# Fitting an antibody to a helical WXG100 surface

How does an antibody grip a surface where greasy and charged side chains sit side by side? It must cover the first kind without burying the second unpaired. That is the problem posed by this helical site on a WXG100 family type VII secretion target from Gammaproteobacteria. All structures and effects here come from computer prediction, and real binding may differ.

The target: MNKLNNITLTEYDFRQLNLMKETLGAYVENKIPLNVLIDRLRDLLDCLQDVNNEWKEQFYEHWLSLEQVYAVALDRNEPQSQYESYINDSVKGMDSLLGL

The starting antibody Fv: VH: EVQLQESGPSLVKPSQTLSLTCSVTGDSVTSDNWSWIRKFPGNKLEYMGYIFLSGLTKYHPSLKSRISITRDTSKNQYYLQLNSVTTEDTATYYCASIFSGVWGAGTTVTVSS VL: DIVLTQSPATLSVTPGDSVSLSCRASQSVSKYLHWYQQKSHESPRLLIKYASNRASGIPSRFSGSGSGTDFTLSINSVETEDFGMYFCQQLYGGTFTFGGGTKLEIK

Backbone model:
Amino acid sequence: MNKLNNITLTEYDFRQLNLMKETLGAYVENKIPLNVLIDRLRDLLDCLQDVNNEWKEQFYEHWLSLEQVYAVALDRNEPQSQYESYINDSVKGMDSLLGL
Amino acid sequence: EVQLQESGPSLVKPSQTLSLTCSVTGDSVTSDNWSWIRKFPGNKLEYMGYIFLSGLTKYHPSLKSRISITRDTSKNQYYLQLNSVTTEDTATYYCASIFSGVWGAGTTVTVSS
Amino acid sequence: DIVLTQSPATLSVTPGDSVSLSCRASQSVSKYLHWYQQKSHESPRLLIKYASNRASGIPSRFSGSGSGTDFTLSINSVETEDFGMYFCQQLYGGTFTFGGGTKLEIK
């Protein structure tokens, strides 16, 4: 796993990564819905400048897994609660990558 | 290193079910995201569907009614089942990782009477 | 479905020439586009990840550029082993569609 703990971050990227962590936390605390989490995290990820490519690729894979769960639930007209284990797996993967 | 190998019949009759196996070595089938892709005569590639690390499956809408992708952790394999095949399903079938770009060698399946 | 249109369909060159292959998406796919090479009787080989990131072990003569809807694969000084099919694939969403391919052939 490629972690951020051992990487010198620009002040900009540090703030972006903290916003990503805060956004993920807000979802876990039920302060934002899943679709808002998905949209905000992609926007923040796309704004990162000097974070290494391997880290960004790993984060995108977890993010896309989460987005695809959301899309599948919508396509099948099923409640999000039926997919909670898939959602939690993706959230855990992203939280681990953000471990500052 | 991760290696993928397709196996199954090379000839299937119309209306039957095509069943293919992808054997995974060098990684666990539950440690990555896997797909089935086919290449038609004329070099057109079609992404058929996938199974994510979590076990979630998603299928191409045109195949949704007749495709199934499953996995077996004890055999370290994942599978394609395609029901009610026609001659238009004649193709080379590949298993592949979604993101890491590892593909099997491919297996050619002909659908003919 | 996001349609990827590759051009030209065929590109005939002499070893040593430099070439550019185009992939156009019907809607923005941001940077989430991969390039593959497939030689006759071989499985596809990943060349470029995420528009511009060269995959491990890929020679530096291969490079990718673009974002949104317009993407380019560049090969600087084509070598004889480079002849074959080239495909783009989007991983932005949906069914992760492929382009129709560009055949790079010897002149």
């Amino acid at each position: 796993m490629n972690k951020l703990n051992n990487i010198t971050l620009t002040e900009y990227d540090f703030r972006q990564l903290n916003l990503m962590k805060e956004t993920l936390g807000a979802y876990v605390e039920n302060k934002i819905p899943l679709n808002v989490l998905i949209d905000r995290l992609r926007d923040l990820l796309d704004c990162l400048q000097d974070v290494n490519n391997e880290w960004k690729e790993q984060f995108y894979e977890h993010w896309l897994s989460l987005e695809q769960v959301y899309a599948v639930a919508l396509d099948r007209n099923e409640p999000q609660s039926q997919y909670e284990s898939y959602i939690n797996d993706s959230v855990k993967g992203m939280d681990s990558l953000l471990g500052l | 290193e991760v290696q993928l190998q397709e196996s199954g019949p090379s000839l299937v009759k119309p209306s039957q079910t095509l069943s293919l196996t992808c054997s995974v070595t060098g990684d666990s089938v539950t440690s990555d995201n896997w797909s089935w892709i086919r290449k038609f005569p004329g070099n057109k590639l079609e992404y058929m569907g996938y199974i994510f690390l979590s076990g979630l499956t998603k299928y191409h809408p045109s195949l949704k009614s007749r495709i199934s992708i499953t996995r077996d952790t004890s055999k370290n394999q994942y599978y394609l089942q395609l029901n009610s095949v026609t001659t238009e399903d004649t193709a080379t079938y590949y298993c592949a990782s979604i993101f890491s770009g590892v593909w099997g060698a491919g297996t050619t399946v002909t659908v003919s009477s | 479905d996001i349609v990827l249109t590759q051009s030209p369909a065929t590109l005939s060159v002499t070893p040593g020439d430099s070439v550019s292959l185009s992939c156009r998406a019907s809607q923005s796919v941001s940077k989430y586009l991969h390039w593959y090479q497939q030689k006759s009787h071989e499985s596809p080989r990943l060349l470029i990840k995420y528009a511009s990131n060269r995959a491990s072990g890929i020679p530096s003569r291969f490079s990718g550029s673009g974002s949104g809807t317009d993407f380019t694969l560049s090969i600087n000084s084509v070598e004889t082993e480079d002849f074959g099919m080239y495909f783009c694939q989007q991983l932005y969403g949906g069914t992760f569609t492929f382009g129709g391919g560009t055949k790079l052939e010897i002149k």

HC and LC mark the antibody's heavy and light chains, each numbered sequentially, and residues without a prefix belong to the target. Each variant is compared with the working design, the best so far.

## 1. HC S54W/K58V

This pair of CDR-H2 swaps is predicted to be advantageous and becomes the working design. HC S54 touches only Y86, whereas tryptophan also reaches H62, S65 and D89. HC V58 gives up lysine's hydrogen bond to Q68 and only grazes Q68 and V72. Either broader coverage or removing a charge beside V72 could help.

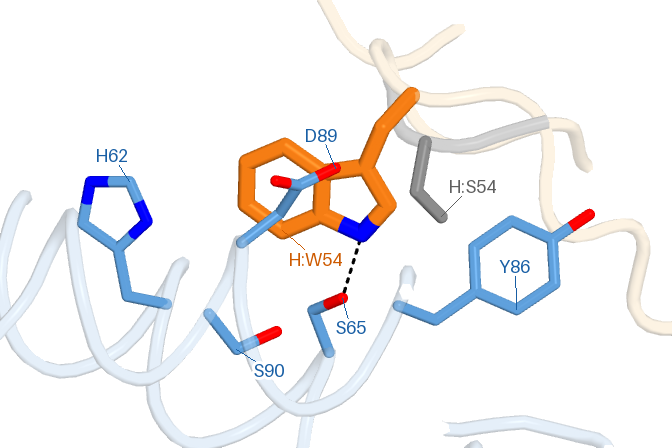
HC S54W near H62, S65, Y86 and D89, with the old side chain gray, the new one orange and target residues blue. These views use one predicted model apiece and draw its polar contacts as dashes; the discussion ignores those that don't recur across predictions.

## 2. HC L56N, LC Y32F/Y50L

This variant scores far below the working design, and the model cannot place it reliably. HC L56 had rested against Q68, V69, Y83 and Y86, a largely nonpolar patch that probably suits asparagine poorly. The LC swaps also remove the hydroxyl bonded to D46 and the ring lying against E57.

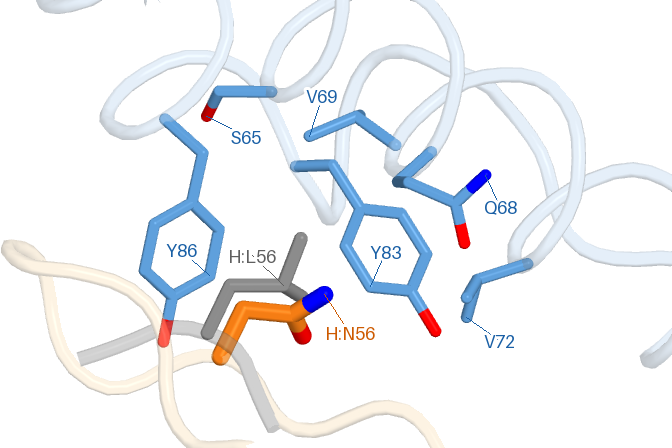
HC L56N, laid onto the earlier design's pose, near Q68, V69, Y83 and Y86.

## 3. HC W54E

This single swap is expected to enhance affinity, and we carry it forward. Glutamate keeps only the Y86 contact and sits near the like-charged D89, so its own contacts hardly explain the gain. But HC F52 now reaches V69, HC L53 meets Y86, and the HC T57 backbone bonds to R76. Perhaps losing the bulky ring lets the loop settle.

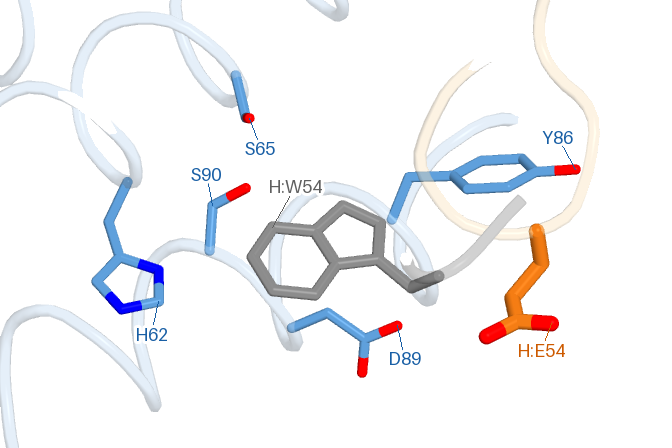
HC W54E beside H62, S65, Y86 and D89.

## 4. HC T57F, LC N53R/F96Y

These swaps are predicted to be severely damaging, leaving no trustworthy pose. Previously, HC T57 bonded to R76 through its backbone, LC N53 bonded to target N53 and E57, and LC F96 touched L64 and Q68. All three side chains grow, so crowding is plausible.

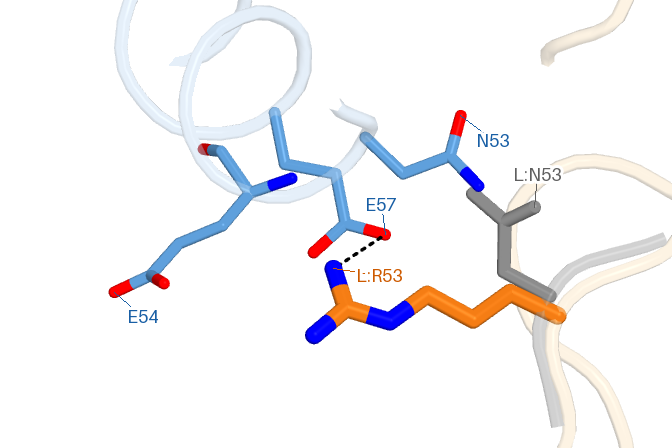
LC N53R near the target's N53, E54 and E57.

## 5. HC Y50H/F99H

The two histidines are predicted to be tolerated, with no clear gain, so the working design stays. HC H50 preserves the hydrogen bond to Q68, while HC H99 keeps E61 but loses L64. A backbone bond from LC G94 to Q68 appears as the one from HC T57 to R76 disappears, and these changes may offset each other.

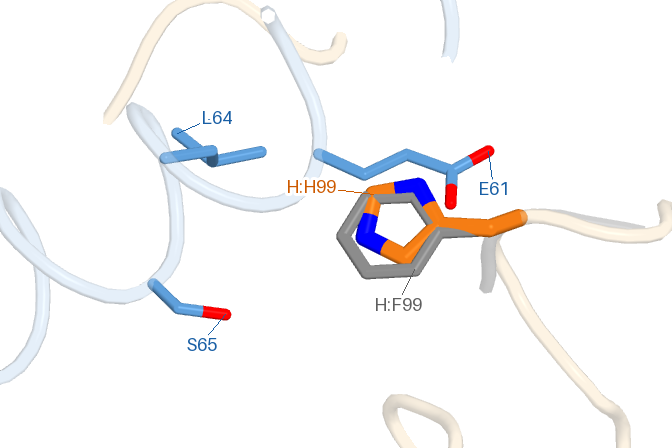
HC F99H beside E61, L64 and S65.

## 6. HC F52L/L53F, LC Y50R

This combination ranks far lower, and its placement is uncertain. It removes the HC F52 ring from S65, Q68 and V69, enlarges the side chain touching Y86, and takes the LC Y50 ring off E57 and Y60. Arginine might pair with E57, but would probably replace that flat surface poorly.

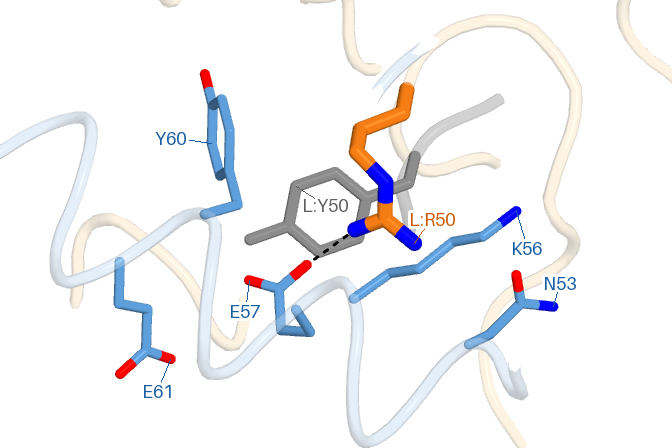
LC Y50R near K56, E57, Y60 and E61.

## 7. HC F52M/V58L, LC G94I

Here binding is predicted to weaken sharply, despite added contacts. HC L58 sits more firmly against Q68 and V72, and LC I94 reaches A71 and bonds to Q68 through its backbone. However, HC M52 loses Q68, and HC L53 leaves Y86. Losing the ring or the flexible CDR-L3 glycine may be the cost.

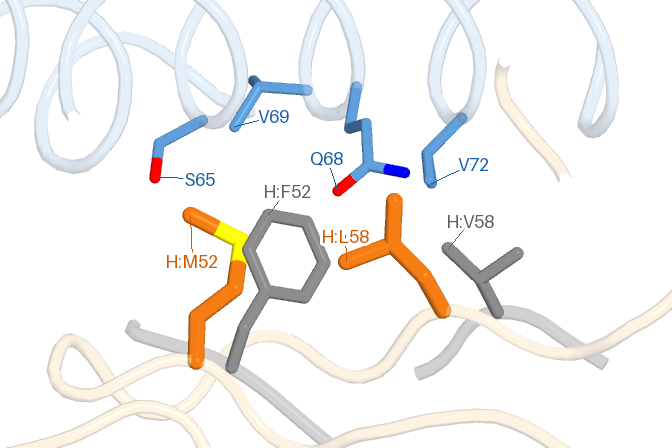
HC F52M/V58L around S65, Q68, V69 and V72.

## 8. HC Y50R, LC Y32W

A large drop in affinity is expected, and no dependable pose emerges. The tyrosines had hydrogen-bonded to Q68 and D46, respectively, with LC Y32 also against Y60. Arginine may bring an unpaired charge into the interface, and tryptophan may be too large.

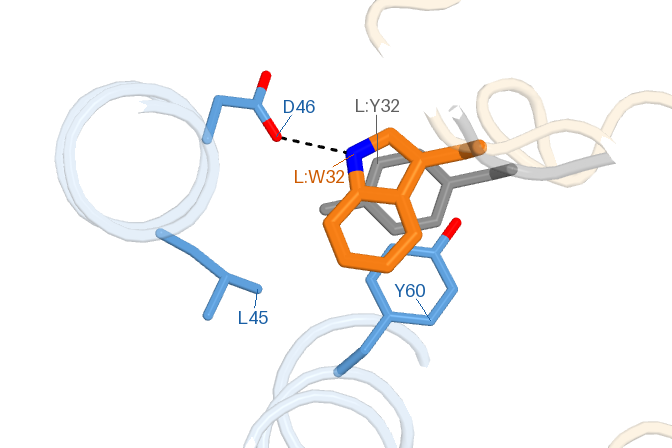
LC Y32W near L45, D46 and Y60.

## 9. HC L53P/F99G, LC Y50R

The variant scores far below the working design, with no reliable placement. Proline constrains CDR-H2 where leucine touched Y86, and glycine removes the side chain covering E61 and L64. LC Y50R again accompanies a steep loss, though never on its own.

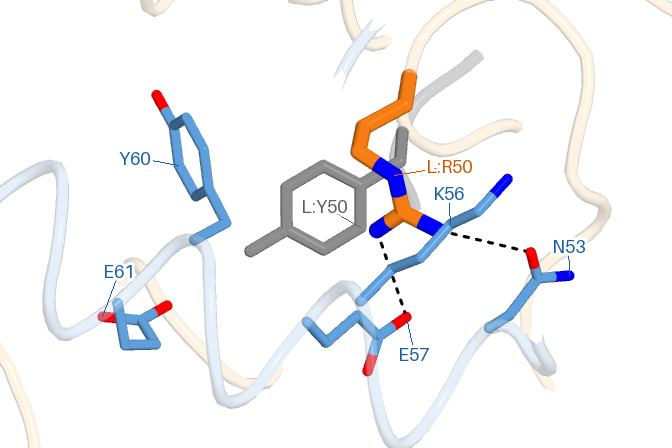
LC Y50R with N53, E57 and Y60 of the target.

## 10. LC Y92Q/F96Y

These CDR-L3 swaps are predicted to weaken binding greatly. LC Q92 loses tyrosine's hydrogen bond to R42 and only brushes it. LC Y96 gains a bond to Q68 but leaves L64. Meanwhile LC Y32 loses its D46 bond, and HC F52 and HC L56 each shed contact, suggesting that the whole antibody shifts.

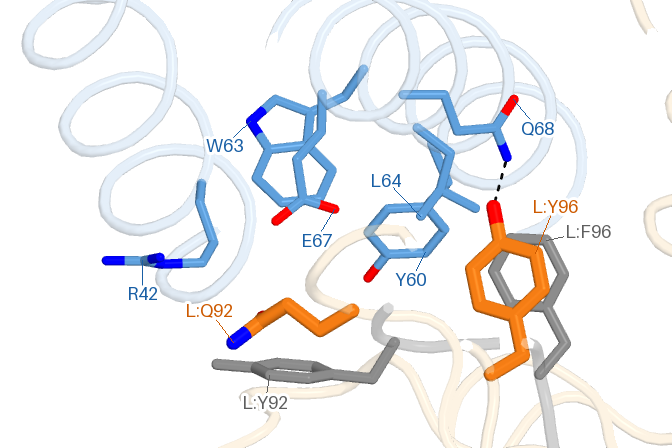
LC Y92Q/F96Y around R42, L64, E67 and Q68.

## 11. HC V58L, LC Y32L/Y92H

This variant ranks higher and becomes the working design. HC L58 lies against A71, V72 and D75, where valine made only glancing contact. LC L32 trades D46 for W63 while keeping Y60, and LC H92 gives up the bond to R42. Elsewhere, HC N33 replaces HC Y50 in bonding to Q68, HC F52 reaches V72, and HC T57 adds a bond to R76.

Better nonpolar fit plausibly outweighs the lost hydrogen bonds, though no swap can take sole credit. Remember that HC V58L also appeared in variant 7, with different partners and a very different result.

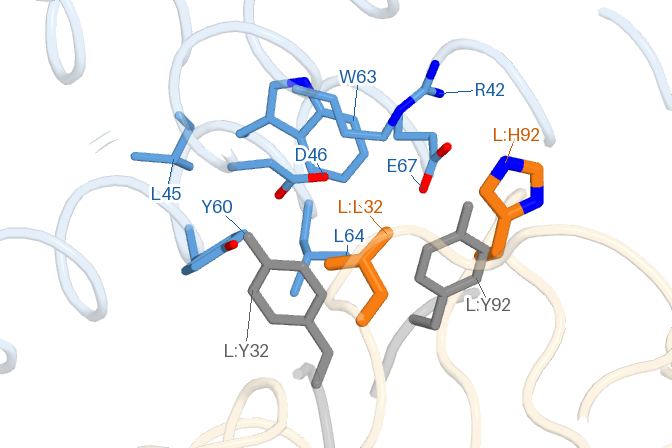
LC Y32L/Y92H around R42, D46, Y60 and W63.

## 12. LC H92W

Tryptophan is predicted to be tolerated, ranking about level, so we keep histidine. The larger ring rests against R42, which histidine only skims. Covering this arginine apparently adds little.

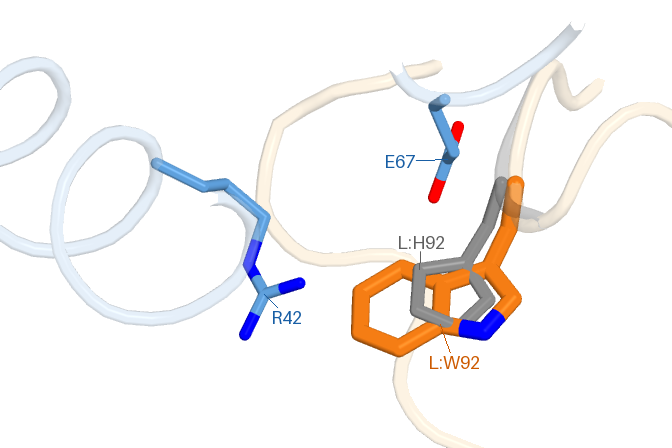
LC H92W beside R42 and E67.

## 13. HC L58N, LC N53S/G93N

These swaps are expected to reduce affinity. HC N58 keeps V72 but loses A71 and D75. LC S53 exchanges contact with target N53 for a bond to E57, and LC N93 preserves the backbone bond to E67. The lost leucine surface is a likely cause, though it is not isolated.

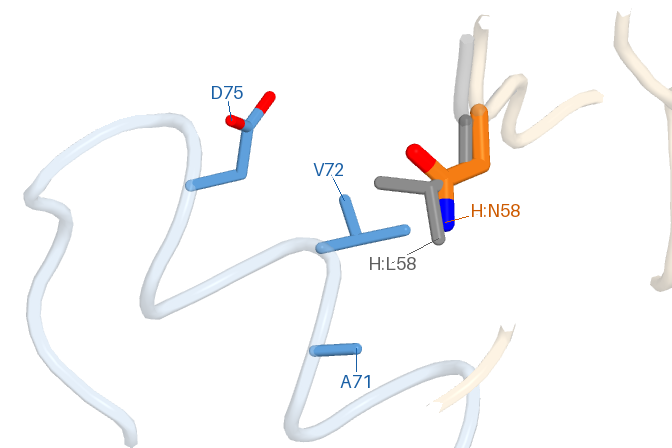
HC L58N near A71, V72 and D75.

## 14. HC Y50I/L56P

The pair is predicted to be highly damaging, and the model finds no convincing pose. HC Y50 had lain against Q68, and HC L56 against Y83 and Y86. Proline shortens that reach and may distort CDR-H2.

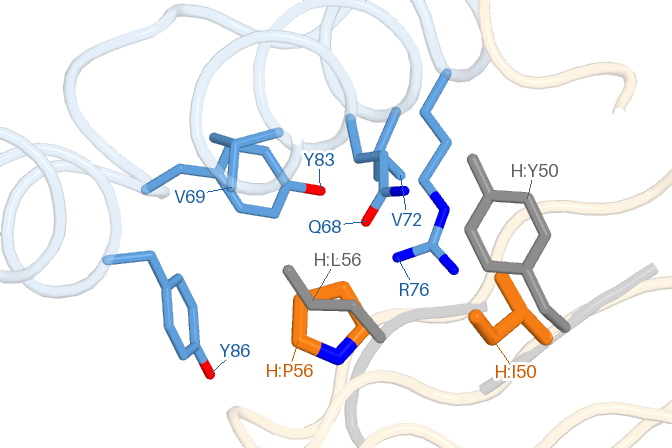
HC Y50I/L56P around Q68, V72, Y83 and Y86.

## 15. HC Y50D, LC Y50V/G94H

This set ranks far lower. HC D50 bonds to Q68 and LC H94 meets A71, but LC V50 keeps only Y60, abandoning E57 and L64. HC F52 also leaves V69, and HC T57 loses its bonds to R76. New hydrogen bonds, including ones to D46 and R42, apparently cannot compensate.

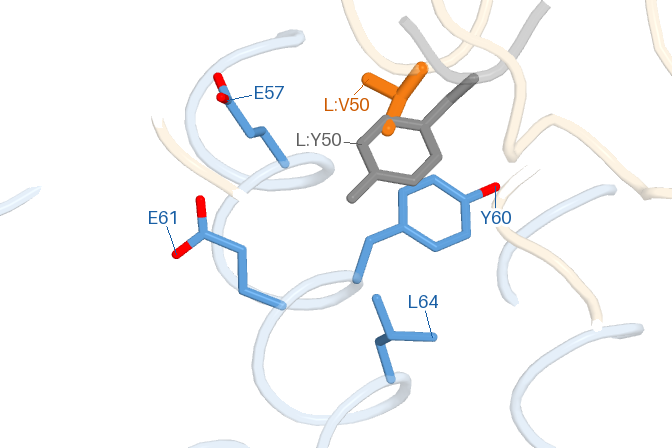
LC Y50V near E57, Y60, E61 and L64.

## 16. LC L91V/G93P

Affinity is expected to fall steeply. The shorter LC V91 scarcely reaches L64. LC P93 touches W63 and E67 but loses the backbone bond to E67, probably because proline has no amide hydrogen to donate. Across the interface, HC F52 slips off V69 and the hold on R76 loosens.

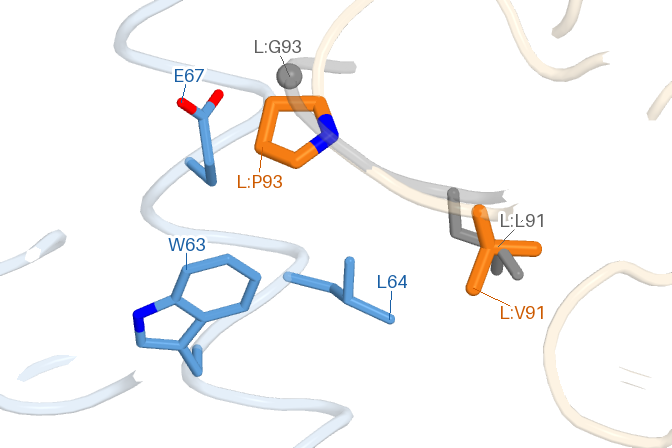
LC L91V/G93P beside W63, L64 and E67.

## 17. HC N33R/F52D/L58F

This variant scores far below the working design. HC R33 bonds to S65 instead of Q68. HC D52 abandons Q68, V69 and V72, while HC F58 exchanges A71 and D75 for Q68, keeping V72. Replacing a ring with a charge beside two valines is a plausible source of the loss.

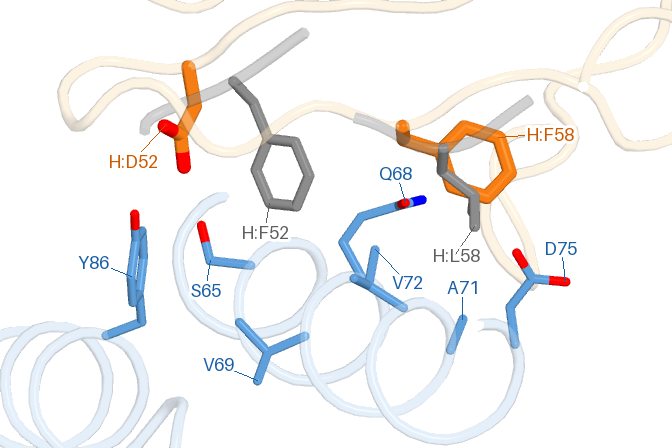
HC F52D/L58F around Q68, V69, A71 and V72.

## What this target wants

The best design is variant 11, carrying HC S54E/K58L and LC Y32L/Y92H. It ranks far above the start, with a confidently predicted interface.

Its sequence: VH: EVQLQESGPSLVKPSQTLSLTCSVTGDSVTSDNWSWIRKFPGNKLEYMGYIFLEGLTLYHPSLKSRISITRDTSKNQYYLQLNSVTTEDTATYYCASIFSGVWGAGTTVTVSS VL: DIVLTQSPATLSVTPGDSVSLSCRASQSVSKLLHWYQQKSHESPRLLIKYASNRASGIPSRFSGSGSGTDFTLSINSVETEDFGMYFCQQLHGGTFTFGGGTKLEIK

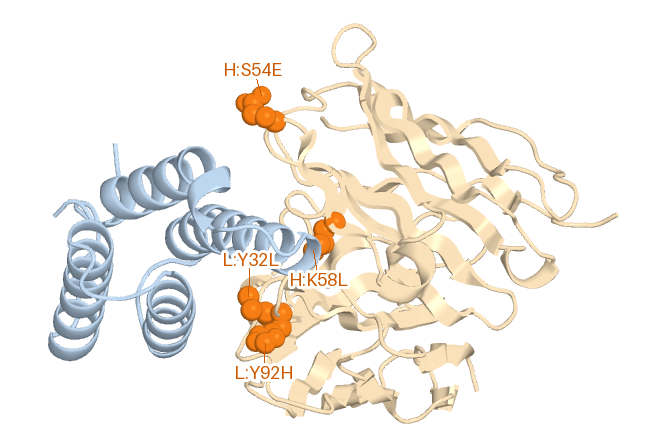
The whole final complex, target pale blue and antibody pale orange, with side chains changed from the start as orange spheres.

The predictions favor nonpolar cover for two patches. In CDR-H2, they favor an aromatic HC F52 over Q68, V69 and V72, with leucines at HC 53, 56 and 58 against Y86, Y83, A71 and V72. Over Y60, W63 and L64, they favor LC L32, LC L91 and the ring of LC Y50. Most of these preferences come from combined swaps, so individual assignments remain inferences.

Polar partners complete the modelled interface: HC K64 and LC K49 form salt bridges with D75 and E57, while HC N33, HC T57, LC S30 and the LC G93 backbone bond to Q68, R76, D46 and E67, respectively. HC 54 does better with glutamate than tryptophan, and LC 92 accepts histidine or tryptophan.

The predictions argue against prolines in the contact loops, replacing the CDR-L3 glycines, removing the rings at HC 52 and LC 50, and putting polar side chains at HC 56 or 58. Above all, they favor swaps that keep both patches seated over those that add one local contact.